Here is our target, a MerR-family DNA-binding transcriptional regulator from Actinomycetes, or possibly one domain of it: MAESLLDIAEVAERSGLAPSALRFYENRGLIASAGRNGLRRTYRPEVLDRLALIACARGAGFTIAEIARFLLATPDDTKLRAHMAEKARALEEDIARLTRMRDGLRHASTCMHEPLVECPDFKHSFRRSAALTEPSPGR

And here is our starting design, a minibinder of 67 residues: SYEGLPPADLIELLKLKARRTEKIIEIVETDPRYRALPPGERFRILQALMEEHGRLLDRAEEVEARM

Backbone model:
């Protein structure tokens, strides 16, 4: 029967992960090999979707332990779902900040001010991106 | 990398190092100093630690296979 399985080198190439990172994920139960072809571990192609999900969750700030729970979660895990919502809100703030920075840089690339950093629109975008410099909070 | 260790002792040492690496990963994930790092830097640190952990386990498995 023709193989629909991927070997570890192919998974590593397509996922951008080192084989040792795949070994770590397998040891932690985040992925599972489908078997072996000789000495090499093989994986179902769906592992690539799983790895993309893990990378996305790590990028959102979830820990490995949280991701392991997430992979097994059902809708009634209300604490995990609340944590997911909190992470989503934090990402919304990051997206807004990065969007303002992108817009400022895009404007500066066409702006005629000399020097460019004196452009009011660029300075405004930069200040909004650094809004965390307000001195009041936490006293 | 301890030449001359009995295979069982080498395996135990490798597993000990892997458990230490797991602890460091937990620290990097939870400690405020690491959480304050620039975007993506903590991710890269974790990636390197995960790769080290995987290498230690692979080496232990290779030694076990020769026993």
């Amino acid at each position: 029967m023709a193989e629909s399985l991927l070997d570890i080198a192919e998974v590593a190439e397509r996922s951008g992960l080192a084989p040792s990172a795949l070994r770590f994920y397998e040891n932690r139960g985040l992925i599972a090999s489908a078997g072996r072809n000789g000495l090499r571990r093989t994986y179902r192609p769906e592992v690539l979707d799983r790895l993309a999900l893990i990378a996305c969750a790590r990028g959102a700030g979830f820990t490995i332990a949280e991701i392991a729970r997430f992979l097994l979660a059902t809708p009634d895990d209300t604490k995990l779902r609340a944590h997911m919502a909190e992470k989503a809100r934090a990402l919304e703030e990051d997206i807004a900040r990065l969007t303002r920075m992108r817009d400022g840089l895009r404007h500066a690339s066409t702006c005629m001010h000399e020097p460019l950093v004196e452009c009011p629109d660029f300075k405004h975008s930069f200040r909004r991106s650094a809004a965390l410099t307000e001195p009041s909070p936490g006293r | 990398s301890y030449e001359g260790l009995p295979p069982a002792d080498l395996i135990e040492l490798l597993k000990l190092k892997a458990r230490r690496t797991e602890k460091i990963i937990e620290i990097v994930e939870t400690d405020p100093r690491y959480r304050a790092l620039p975007p993506g830097e903590r991710f890269r640190i974790l990636q390197a630690l995960m790769e080290e952990h995987g290498r230690l386990l692979d080496r232990a498995e290779e030694v076990e296979a020769r026993m």

The site is mostly helical. The target offers an aromatic ring, Phe24, which the binder meets with Ile25 from its first helix and Met50 and His53 from its third. That third helix also reaches the target's Arg23, Arg36, Arg41 and Arg58. Every structure and outcome here is computed, not measured. Each trial edits the best design so far, which we call the parent.

We begin with I25R+E61D, and the predicted bond with the target is far weaker than in the parent. The binder's Ile25 rests on target Phe24, while its Glu61 forms salt bridges with target Arg36 and Arg41. The variant finds no reliable placement. Putting a charge into a hydrophobic contact could be costly, but this trial cannot separate the edits.

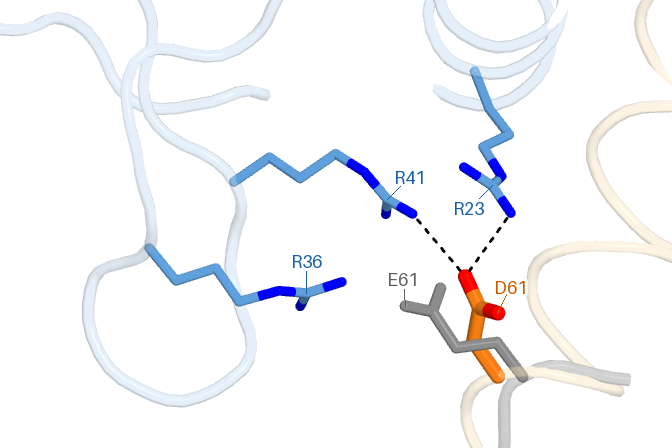
E61D is shown with target Arg23, Arg36 and Arg41, with the old side chain gray, the new one orange and target residues blue. Each close-up shows one of several predicted models, with close polar atoms joined by dashes; the text goes by what most predictions agree on, which may be fewer bonds.

The sequence containing Q47L+M50Y is predicted to bind much more loosely. In the parent, Gln47 hydrogen-bonds to target Arg58, and Met50 lies against target Phe24, Tyr25 and Arg58. Leucine's side chain cannot make that hydrogen bond, and tyrosine is bulkier and stiffer than methionine. Either might explain why no dependable complex emerges.

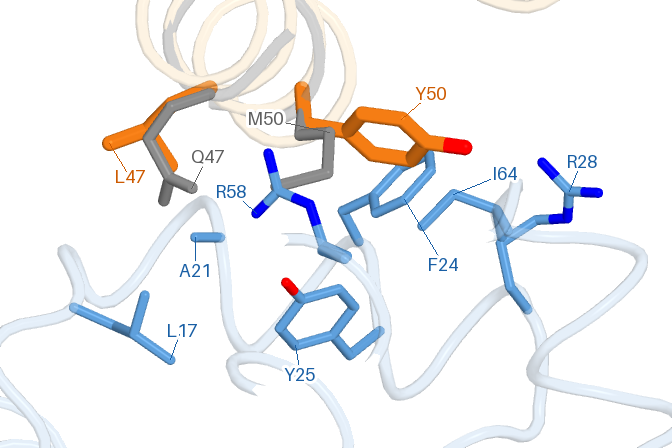
Q47L+M50Y is laid onto the parent's pose, near target Phe24, Tyr25 and Arg58.

For M50Y+R55H, the computed outcome against the parent is strongly negative, and the binding geometry is uncertain. The binder's Arg55 only grazes target Ser20, so there is little contact to lose there. Suspicion falls on the tyrosine shared with the previous trial, though neither trial isolates it.

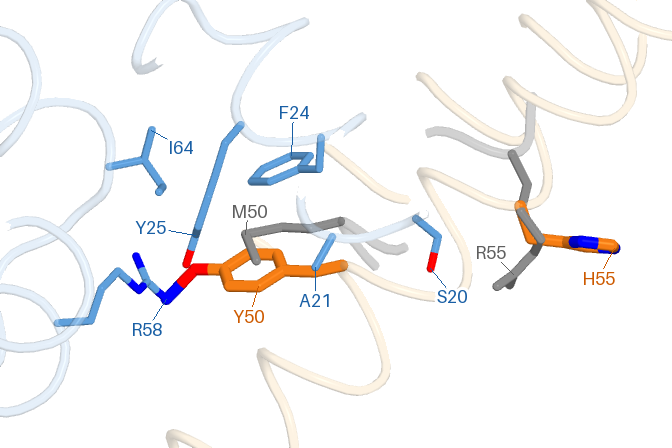
M50Y+R55H appears with target Ser20, Phe24, Tyr25 and Arg58.

Predicted binding by the L46F variant trails that of the parent. Leu46, on the binder's third helix, just brushes target Arg58, whereas phenylalanine reaches target Phe24, Arg58 and Ile64. Elsewhere, binder Glu22 gains a hydrogen bond to target Asn27. But target Arg58 loses its hydrogen bonds with binder Phe43 and Gln47 and its contact with binder Met50, so the ring seems to displace more than it contributes.

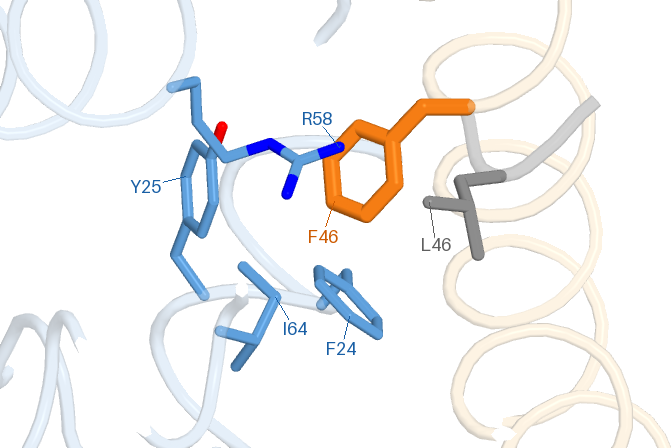
L46F is drawn among target Phe24, Tyr25, Arg58 and Ile64.

What E51Q does to predicted binding is reduce it sharply. The parent's Glu51 sits against target Ala18 and Ala21 and makes a backbone hydrogen bond with target Ser20. Glutamine has nearly the same shape, yet the variant cannot be placed with confidence. That suggests the negative charge matters, perhaps because a target helix begins here, and helix starts often welcome a carboxylate.

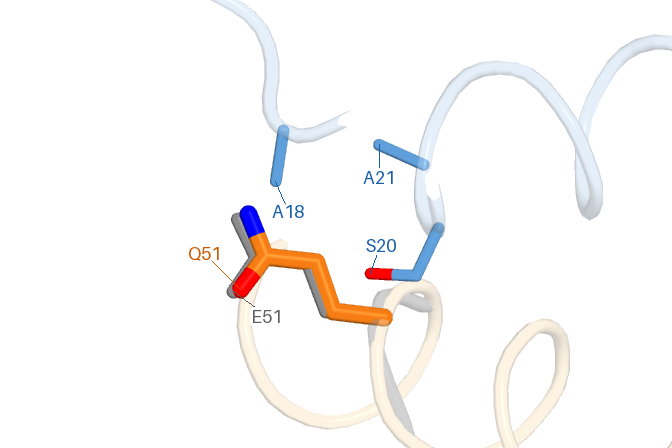
E51Q is overlaid on the parent's pose beside target Ala18, Ser20 and Ala21.

F43Y+Q47L renders the binder far less potent in predicted binding. Both of the parent's residues engage target Arg58, Phe43 through packing and a backbone hydrogen bond, Gln47 through another hydrogen bond. We add a hydroxyl to one and remove an amide from the other, and without a trustworthy structure we cannot divide the blame.

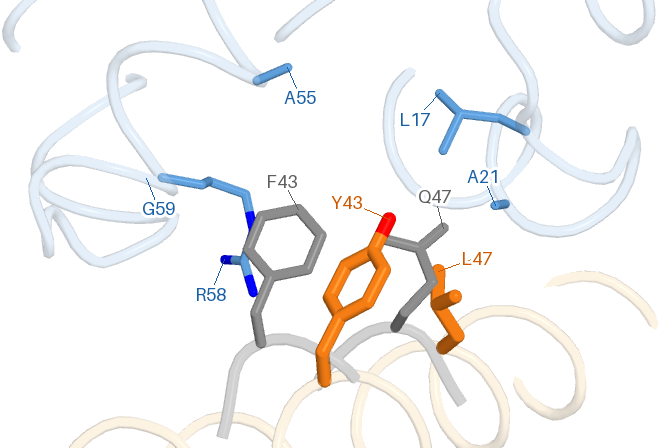
F43Y+Q47L is shown with target Leu17, Ala55, Arg58 and Gly59.

In the E51L+H53R variant, the modelled bond is much weaker than in the parent, with no settled arrangement. The binder gives up its carboxylate near target Ser20, and the histidine leaning on target Phe24 becomes a long, positive arginine. The result fits a need for binder Glu51, although arginine may also be unwelcome at so positive a site.

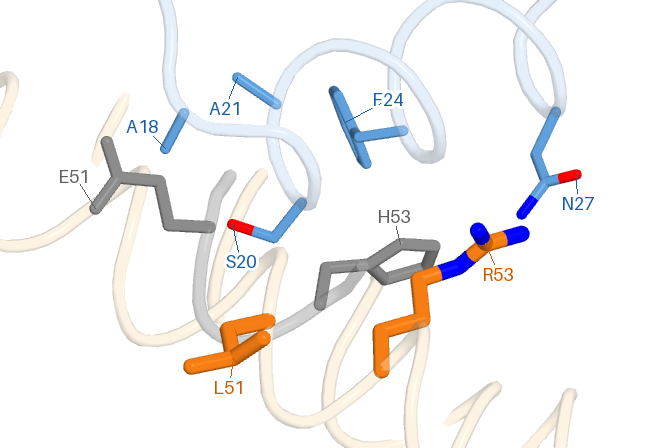
E51L+H53R appears beside target Ala18, Ser20, Ala21 and Phe24.

The sequence containing I25Y is expected to hold the target more loosely than the parent does. The new tyrosine keeps isoleucine's contact with target Phe24 and adds target Ile64. However, the binder shifts: its Phe43 loses a hydrogen bond with target Arg58, its Met50 leaves that arginine, and its Glu51 leaves target Ala21. The ring is probably too large for the original fit.

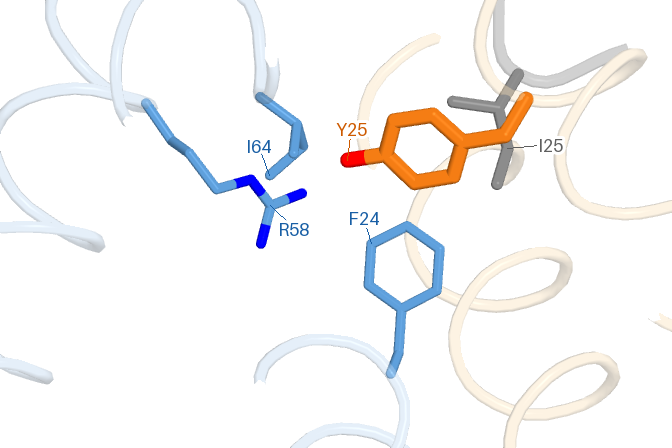
I25Y is drawn with target Phe24, Arg58 and Ile64.

For E61D alone, the computed outcome is positive, and this becomes the parent. Aspartate keeps the charge on a shorter side chain, and the salt bridging moves from target Arg36 and Arg41 to target Arg23, which may suit its reach. Looking back, that points to I25R as the likely trouble in our first trial.

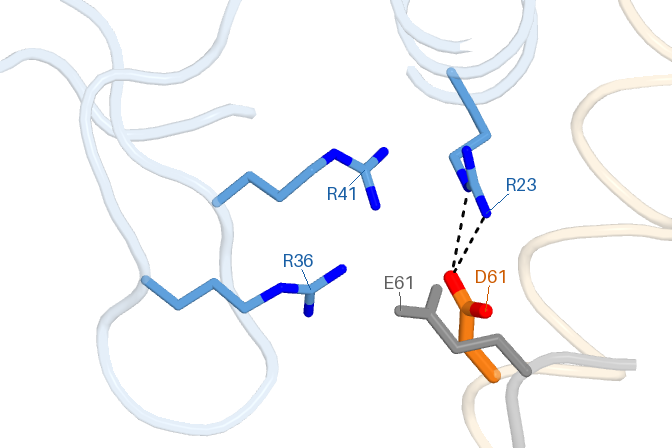
E61D is shown on its own with target Arg23, Arg36 and Arg41.

Modelled binding by L37F+L46F falls far behind that of the new parent. Binder position 37 lies in a loop and has no lasting target contact before or after. Binder Phe46 presses on target Arg58, and the pose moves. Despite new contacts, including a salt bridge from binder Glu29 to that arginine, the binder's Phe43, Gln47 and Met50 all lose interactions with it, echoing L46F alone.

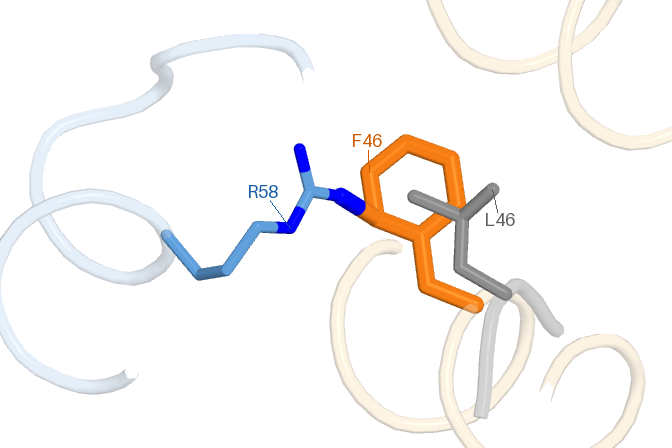
L46F appears next to target Arg58.

What F43E+M50I does to predicted binding is improve it, and we carry both edits forward. At binder position 43, a ring resting on target Arg58 gives way to a salt bridge with it. At position 50, compact isoleucine keeps target Phe24, picks up Ala21, and lets go of Tyr25 and Arg58. Charge now meets charge while the hydrophobic contact survives, which plausibly explains the gain, but neither edit earns the credit alone.

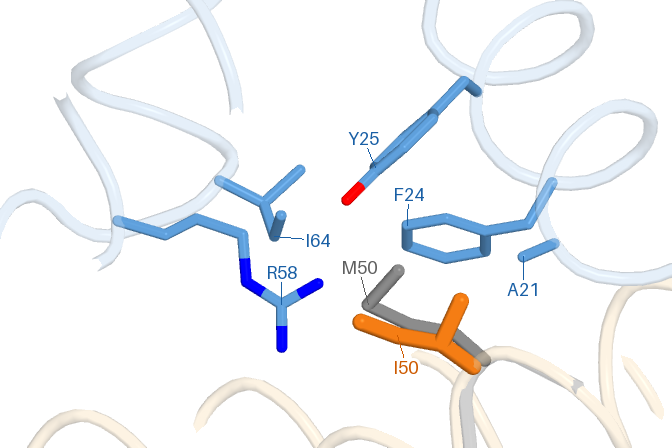
M50I is drawn among target Ala21, Phe24, Tyr25 and Arg58.

E29I+L57E leaves the binder much less potent in the prediction, with no convincing docked position. The parent's Glu29 lies against target Thr63 and Ile64 and hydrogen-bonds to the latter's backbone, which an isoleucine side chain cannot do. Its Leu57 nestles against target Arg23 and Asn27, where glutamate would offer less nonpolar surface. Either loss could matter.

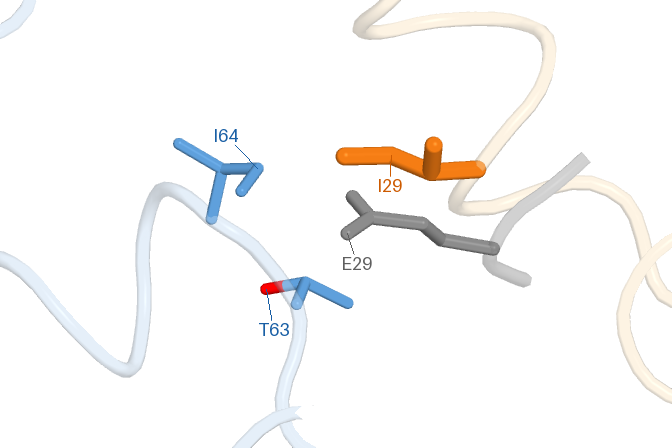
E29I is shown beside target Thr63 and Ile64.

In the E43F+D61A variant, the predicted bond is far weaker than in the parent, and the complex is poorly defined. These edits remove the acids that pair with target Arg58 and Arg23, toward opposite ends of the binder's third helix. Earlier parents tolerate Phe43, so losing binder Asp61, or both acids together, may be the problem.

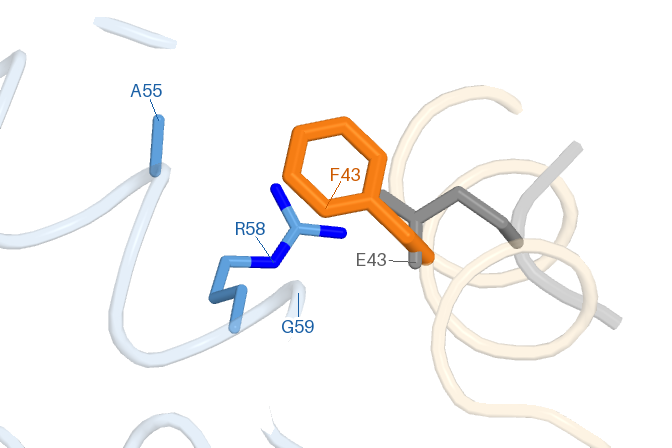
E43F appears with target Ala55, Arg58 and Gly59.

The sequence containing H53A+D58F is predicted to bind more tightly, and it becomes the parent. Binder position 58 surrenders its salt bridge with target Arg23, but the new ring spreads across target Ile8, Pro19, Ser20 and Arg23. Binder Ala53 still touches target Phe24, though no longer Asn27, and binder Glu22 now reaches Phe24 too. Broader packing may outweigh the lost charge, especially with binder Asp61 already serving that arginine, but the two edits are tested only together.

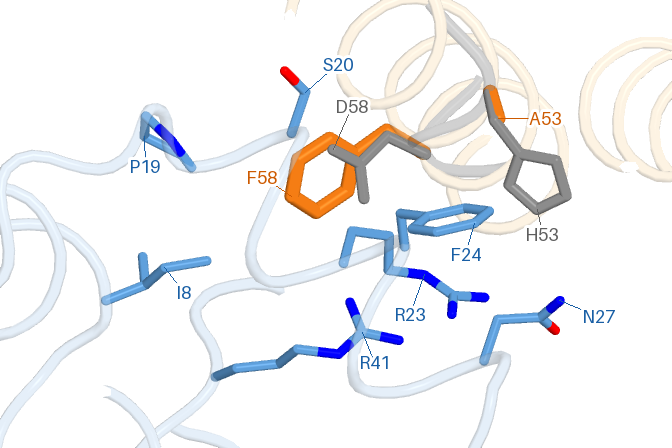
H53A+D58F is drawn with target Ile8, Pro19, Ser20, Arg23, Phe24 and Asn27.

Predicted binding by E22D resembles that of the parent, so we keep the glutamate. On the binder's first helix, the shorter acid maintains contact with target Phe24 and adds packing and a salt bridge with target Arg28. The contacts don't explain why this brings no clear gain.

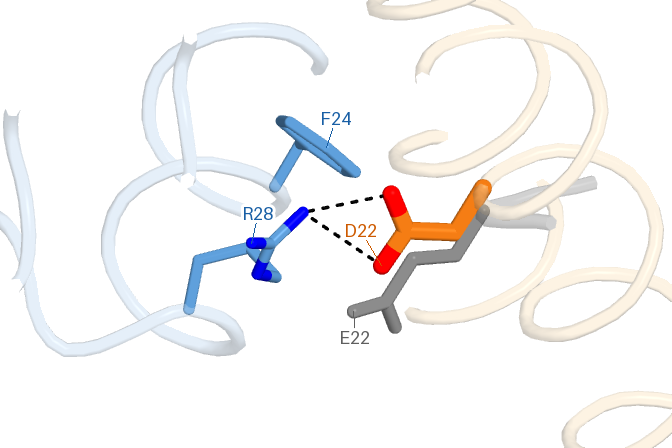
E22D is shown with target Phe24 and Arg28.

What I50G+R55E does to expected binding is reduce it greatly, leaving no credible bound structure. Glycine removes the side chain that fits against target Ala21 and Phe24, and it tends to destabilize helices. That seems a likelier cause than reversing the charge of binder Arg55, which only skims target Ser20, though we cannot be sure.

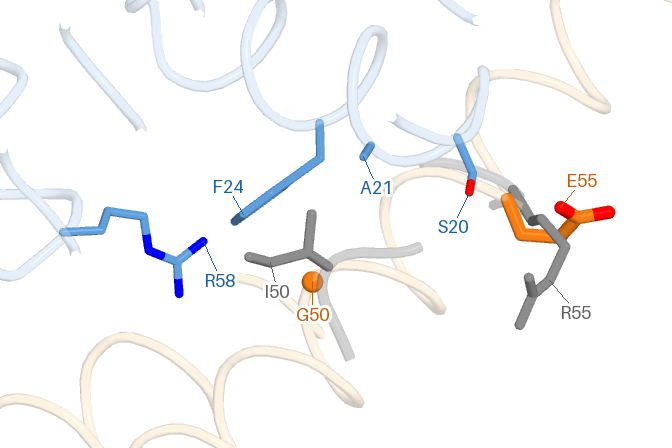
I50G+R55E appears with target Ser20, Ala21, Phe24 and Arg58.

Our best design therefore carries F43E+M50I+H53A+D58F+E61D. It has a confidently modelled interface and is predicted to bind far better than the start. Here is its sequence: SYEGLPPADLIELLKLKARRTEKIIEIVETDPRYRALPPGERERILQALIEEAGRLLFRADEVEARM

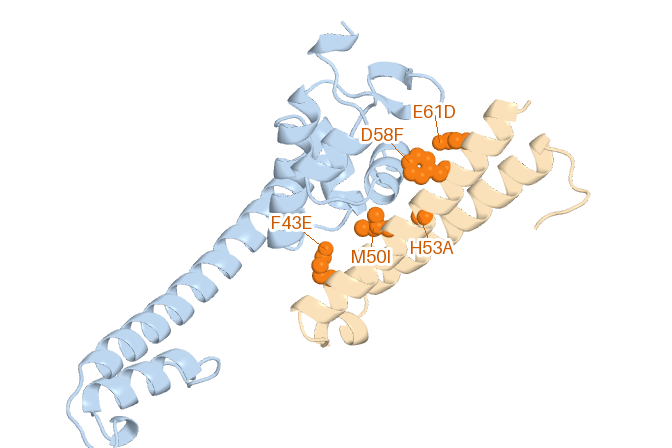
The whole final complex shows the target in pale blue and the binder in pale orange, with side chains changed from the start as orange spheres.

So what does this target want? Around its Phe24, the predictions favor compact nonpolar side chains: the binder's Ile25, Ile50 and Ala53, with Glu22 alongside. They favor acids toward both ends of the binder's third helix, Glu43 for target Arg58 and Asp61 for target Arg23 and, in the final model, Arg41. Between those anchors, they favor hydrophobic packing, with binder Leu57 against target Arg23 and Asn27, and an aromatic ring at binder position 58 over target Ile8 and Pro19. They also favor keeping binder Glu51 beside target Ser20, where even glutamine fares badly, and probably binder Glu29 at the backbone of target Ile64.

The predictions argue against tyrosine at binder position 25 and phenylalanine at 46, which add contacts locally while disturbing others. From paired edits, and so less firmly, they discourage arginine at 25, tyrosine or glycine at 50, leucine at 47, and stripping away the acids that face the target's arginines.